# Designing a minibinder against mitochondrial transcription termination factor 3

An arginine stood out at the binding site on mitochondrial transcription termination factor 3, reaching from a helix to meet the aspartates of a 65-residue minibinder. Everything described here, structures and binding effects alike, was predicted by computation rather than measured at the bench.

The target sequence: MLHIKRSHCSGSKSCNHWSSSDEKPISGEEAVQVTAGPLPPSSVTLQDCVDHSETLRRLVLLGVDLSKIEKHPDAANLLLRLDFEKDIKQMLLFLKDLGIEDTQLGPFLTKNYAIFSEDLENLKTRVAYLQSKNFSKANIAQMVRNAPFLLSFSVERLDNRLGFLQKELELSVKKTRDLVIRLPRLLTGSLEPVKENMKVFRLELGFQQNEIQHTITKIPKMLTANKRKLTETFDYVHNVMRVPHHLMVRFPQVFNTRLFKVKERHLFLAYLGRAQYDPTKPNYISLDKLVSVPDGIFCEGMAKASVQDFEKFLKTL

The starting binder: MKEVIEKMERKIDKLQDALDKMFDDDDDDDDDFYIILLFIFLKLIKEYNKLMSKNYHRFYLFFKK

The predicted pose of the binder on its target:
């Protein structure tokens, strides 16, 4: 039970009961002691402080999940020290003007509440940089939602990452923009999976550079996908299903699908004599459609069999 | 200097990946380190941003319009 005692909340909107109940262990610290009787953070929650903090009340109304934030004791202290007019109002206006919808603002701030401590002019500079590189307002809003710490990085870092991706993947400016709009964590996270997966595509799987470029523009997540899963899927599709590289490039959704689903459907089709993936042949089956439709559509439209027949077949594996 | 920036970048990248995993994982078990990692991450980003601003043109590829 984490409840605020009614004696008071300290300045910076902190509750006075954030302090430890044992005052002697604190005597050597530089921290300002604001309560007469310190209590452990576990006896006070952010929810308990909502009645005493206009800032917390407004954050709850926006949909910020204080229960997730309060799991981290230092987060409560950060939020309680914020002043609405000074620290919060202008940041909220900035985020709304950027294009973060009201329904998305709470979830976003639950992830990145530390943004209220950021220098707003630096954030504006980074948005302006992205706009100067022809990212639209809608693009930037989507990128910020999907990479919550994107704007914490300097212009130099953002530009360097865009340049690295452009050079490493040998993409046009437009395709590089489209890639990071869809996968903005390429700008903020580790590039080692990208470097490793590019080597895998070229050297282990045997794709040509133009084939890699085409595939990643369709499915950017392959750039950071688990190497073992990529290799296992390729091996099955290429060596068991006998699908050549150019068809995997044309129909790449098998790489974005659990391998078990691909195997089950292929084996059933092969059992029925209907496994044909070459578009130049009659009754061919698109690899993208093979994995994208529910079992009912797969059975009726592709296997020409009942779902019950499919389920019976799967039990024989 | 290049080595210092690259070492900081690797630390930042690992912290970003860790933060993303901790937050995107709706499992409430043992996520006690999120705020600690967040503050380390932000402090390191501030230092990294300063170094990159001073040395940008010497270390990395530039994005072409």

That arginine was target R185. The binder's first helix paired acidic side chains with it and with R157 and R161. The second helix lay across target Y113, F149 and F153, and a closing loop ran past target N160. Each variant was compared with the baseline, the best design up to that point.

1. D20→E, in the first helix, left predicted binding about the same. The longer acid kept the salt bridge to target R185, although binder D24 lost its own. The starting design remained the baseline.

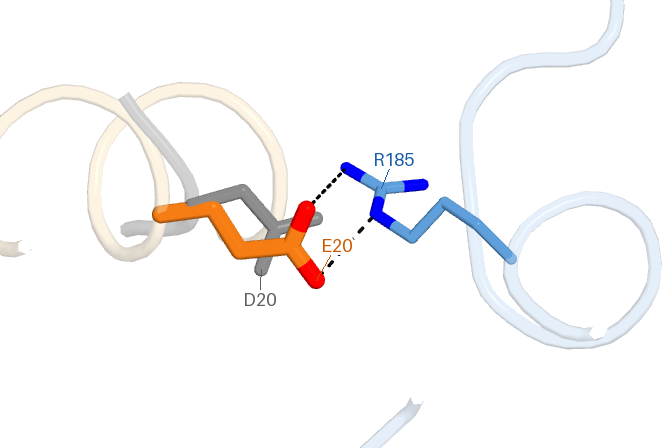
D20→E beside target R185, with the old side chain gray, the new one orange and the target blue. Throughout, dashed lines are the polar contacts of just the one model drawn; some don't hold up in repeat predictions, and the text doesn't count them.

2. L38→N and F41→Y in the second helix, with K64→R in the closing loop, gave a poorer predicted binder. L38 had rested on target Y113 and F149, and F41 on F149 and F153. The variant could not be placed reliably, but adding polar groups against this aromatic patch was a plausible cost.

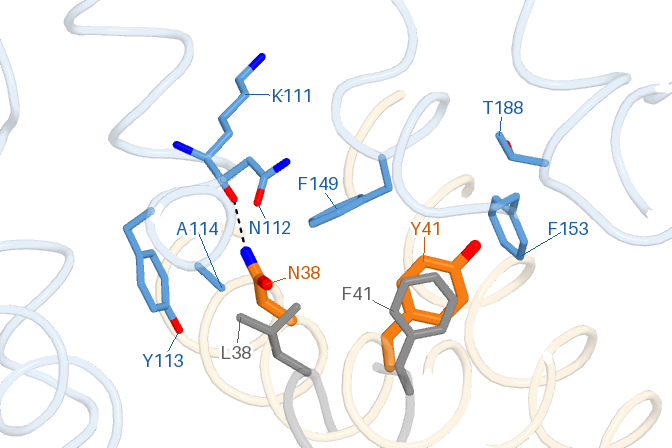
L38→N and F41→Y near target Y113, F149 and F153.

3. With D27→S between the helices, S53→K in the second helix and L61→E in the closing loop, expected affinity hardly moved. None of these positions did more than graze the target, before or after, and the mutations were not kept.

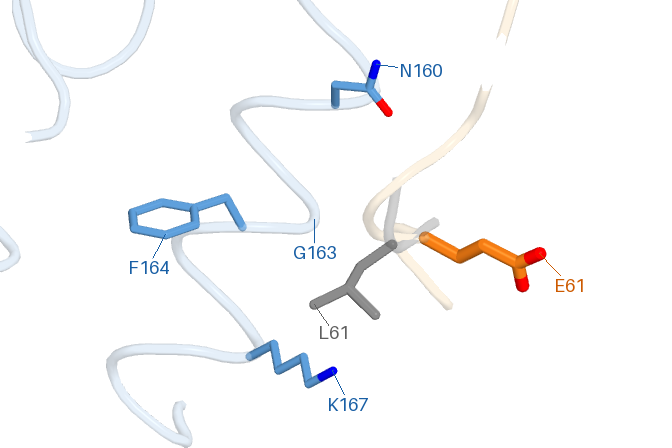
L61→E near target N160, G163, F164 and K167.

4. F23→H and D24→P in the first helix, plus L42→Q in the second, were predicted to weaken binding. F23 had leaned on target T110 and K111, and D24 had paired with R185. The new contacts were uncertain. Proline may have disturbed the helix, though its effect was not isolated.

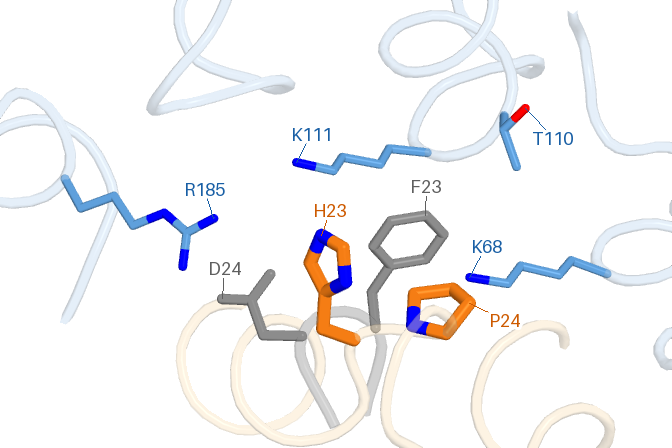
F23→H and D24→P, overlaid on the earlier pose, near target T110, K111 and R185.

5. The first-helix variant D13→K was predicted to bind worse. The aspartate had formed salt bridges with target R157 and R161. No dependable arrangement emerged for the lysine, but a positive charge between those arginines would probably be repelled.

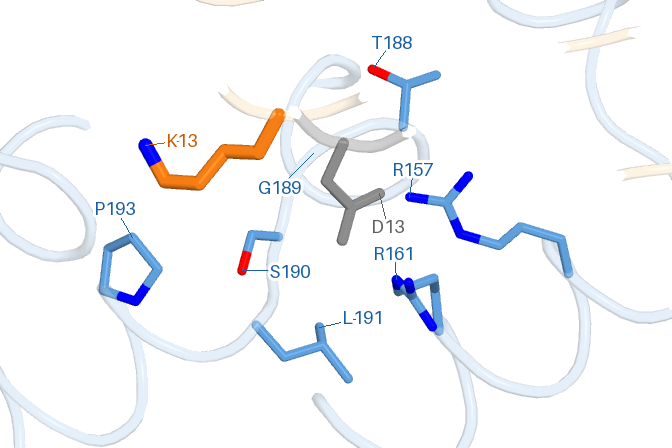
D13→K near target R157, R161, G189 and S190.

6. The loop mutations D26→I, Y60→W and F63→L were together expected to reduce affinity. D26 had lacked a stable partner, while Y60 had touched target N160, and F63 had touched K133 and V173. With the variant's placement unresolved, the contacts did not identify a cause.

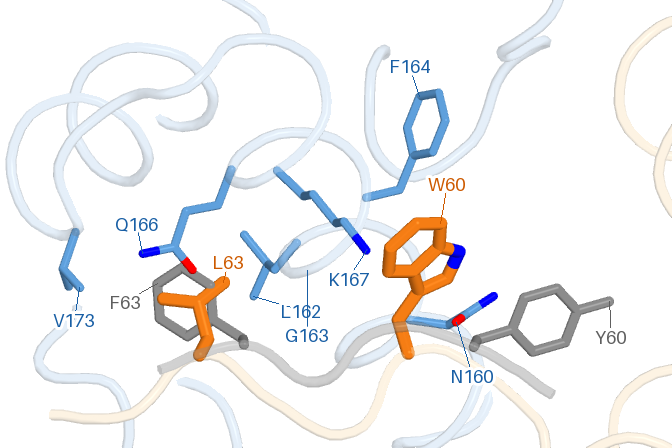
Y60→W and F63→L near target N160, Q166 and V173.

7. Combining F23→W in the first helix, D28→L in the second and F63→I in the closing loop produced a far poorer predicted binder. This replaced the rings lying against target K111 and V173, along with an acid near K71. No trustworthy pose was available to apportion the loss.

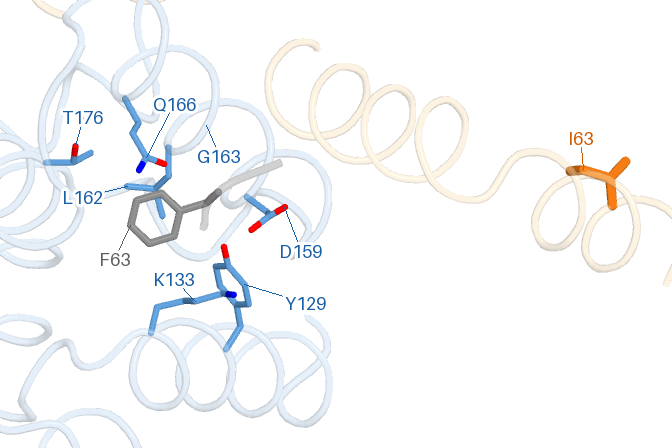
F63→I, overlaid on the earlier pose, near target K133, L162 and Q166.

8. F63→H alone made little difference to predicted binding. The position traded packing against target K133 and V173 for a hydrogen bond from its backbone to Q166. Binder F62 took over at V173, suggesting an adaptable loop. The baseline stayed unchanged.

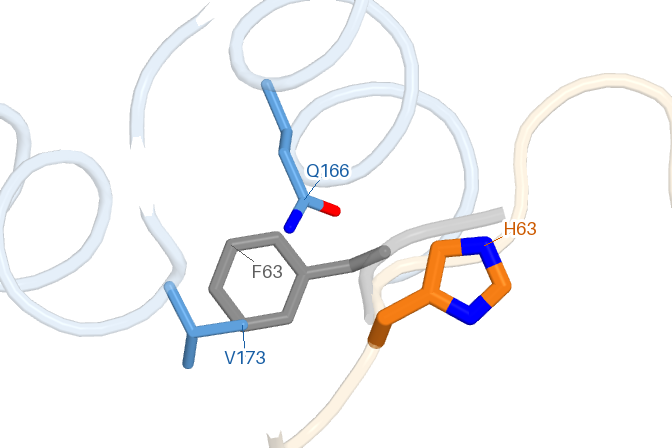
F63→H near target Q166 and V173, with the old binder overlaid on the new pose.

9. F23→M, late in the first helix, was predicted to strengthen binding greatly. Phenylalanine had lain against target T110 and K111, whereas methionine kept K111 and reached P148 and F149. Access to that nonpolar surface probably explained the gain. This variant became the baseline.

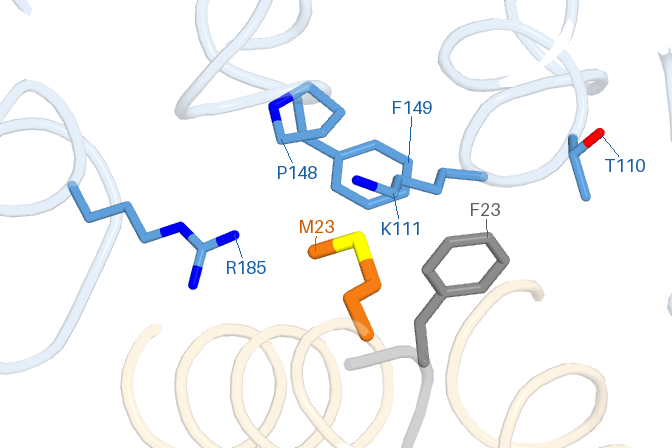
F23→M among target T110, K111, P148 and F149.

10. With D24→Y at the neighboring position, the modelled interface deteriorated sharply. The salt bridge to target R185 disappeared, and tyrosine found no lasting partner. Variants 1, 3 and 8 had lost that bridge at little cost, so wider changes may have mattered: binder M23 left target P148, and binder D17 left S190.

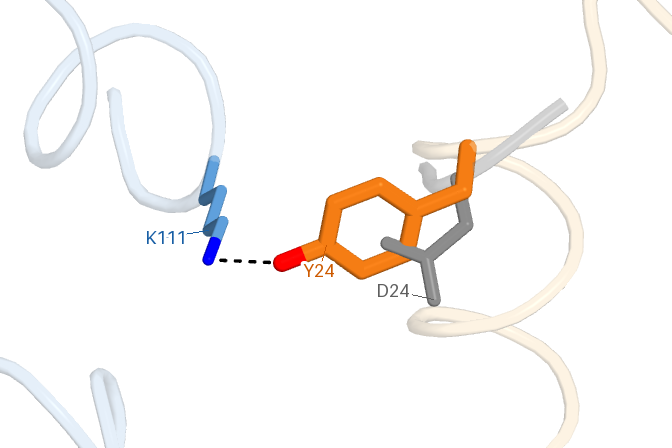
D24→Y near target K111, with the old binder overlaid on the new pose.

11. D32→K, early in the second helix, was expected to reduce affinity. Aspartate had nestled against target K71, which the new lysine only brushed. Repulsion between like charges was a likely reason.

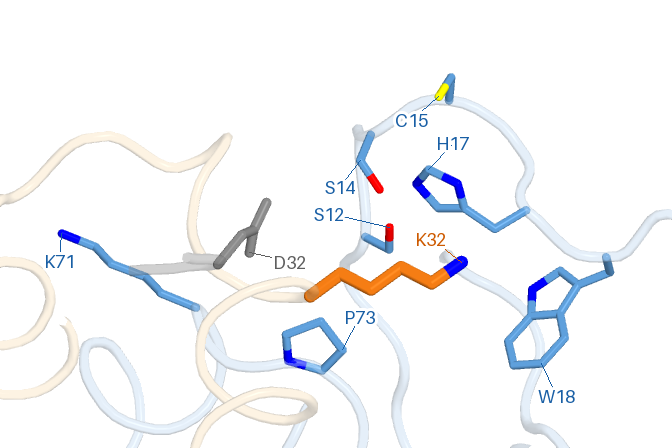
D32→K near target W18, K71 and P73.

12. A variant carrying A18→K in the first helix with D31→Y and D32→K in the second was predicted to bind much worse. Position 18 made no consistent contact. Y31 hydrogen-bonded to target K68 but gave up the aspartate's salt bridge to K71, while K32 lay against K71. Stripping acids from beside these target lysines probably hurt.

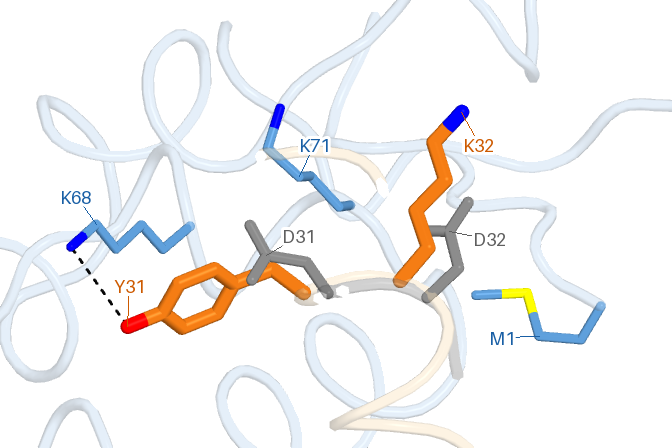
D31→Y and D32→K beside target K68 and K71.

13. With I35→Y, I36→A and I45→L, all in the second helix, the modelled interface improved. Y35 kept target I69 and H72, exchanged A75 for K68 and Y113, and hydrogen-bonded to the T110 backbone. Position 36 still skimmed H72, and position 45 still covered S152 and F153. The tyrosine changed the contacts most, but was never tried alone. All three mutations entered the baseline.

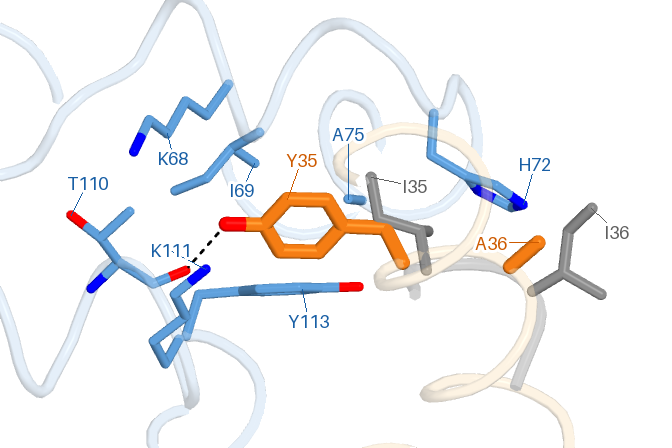
I35→Y and I36→A near target K68, I69, H72, T110 and Y113.

14. Back in the first helix, M23→W gave a comparable predicted binder. Tryptophan retained target K111 and P148 and added F108, N112 and F149, while binder D31 lost its salt bridge to K71. The broader footprint brought no clear advantage, and methionine stayed.

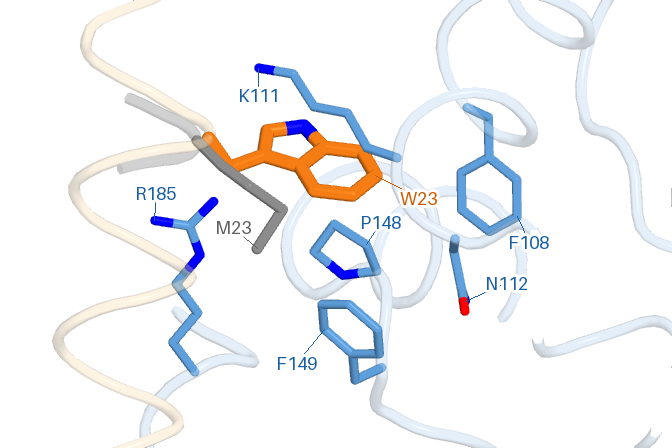
M23→W among target F108, K111, N112, P148 and F149.

15. M52→L, late in the second helix, left expected affinity essentially level. Leucine kept target E156 and added R157, while binder Y60 stopped packing against N160. Either nonpolar side chain seemed adequate, and the baseline held.

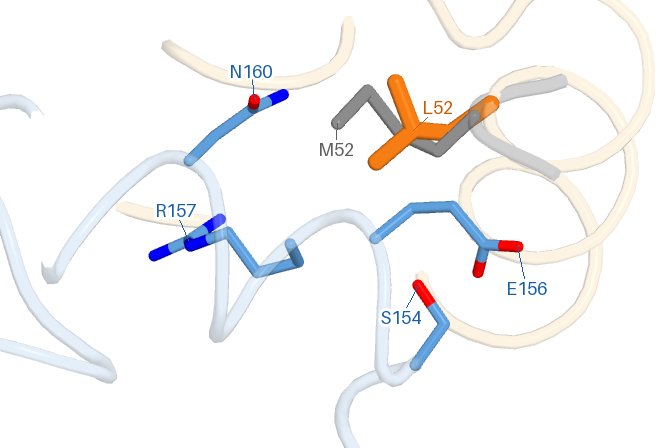
M52→L near target S154, E156, R157 and N160.

16. The second-helix combination Y35→Q, A36→V and F39→L was predicted to bind about as well as the baseline. Glutamine hydrogen-bonded to target Y113 and the K68 backbone, valine settled against H72, and leucine maintained the contact with D74. These interactions may have compensated for the missing rings, but the mutations were not adopted.

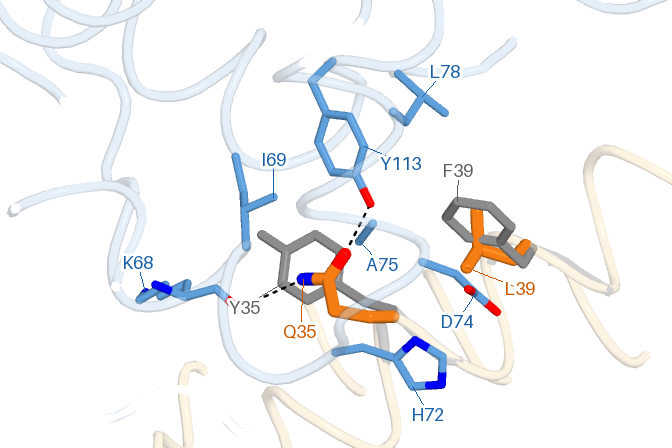
Y35→Q and F39→L near target K68, H72, D74 and Y113.

The best design overall was variant 13, a far better predicted binder than the start, carrying F23→M, I35→Y, I36→A and I45→L.

Its sequence: MKEVIEKMERKIDKLQDALDKMMDDDDDDDDDFYYALLFIFLKLLKEYNKLMSKNYHRFYLFFKK

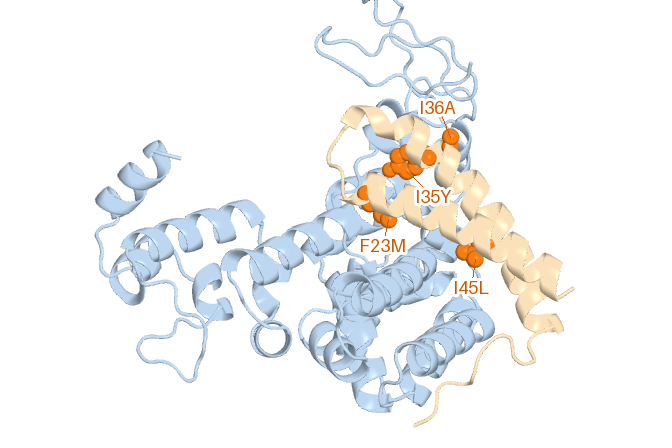
The final complex, with the target pale blue, the binder pale orange and the mutated side chains as orange spheres.

What, then, did this target want? The predictions favored acids facing its basic patches: binder E9 and D13 by target R161, with D13 also reaching R157; D20 and D24 by R185; and D28, D31 and D32 by K68 and K71. Glutamate served equally well at position 20.

Between those patches, they favored a nonpolar core, with binder L38, F41 and L45 covering target Y113, F149 and F153. The clearest gain came at position 23, where methionine reached target P148 and tryptophan did about as well. Position 35 accepted tyrosine or glutamine, both able to form hydrogen bonds, though each came with other mutations.

The changes to avoid, on these predictions, were lysine at binder positions 13 or 32 and tyrosine at 24. Polar replacements at 38 and 41 and proline at 24 also looked risky, although that evidence came only from combined mutations.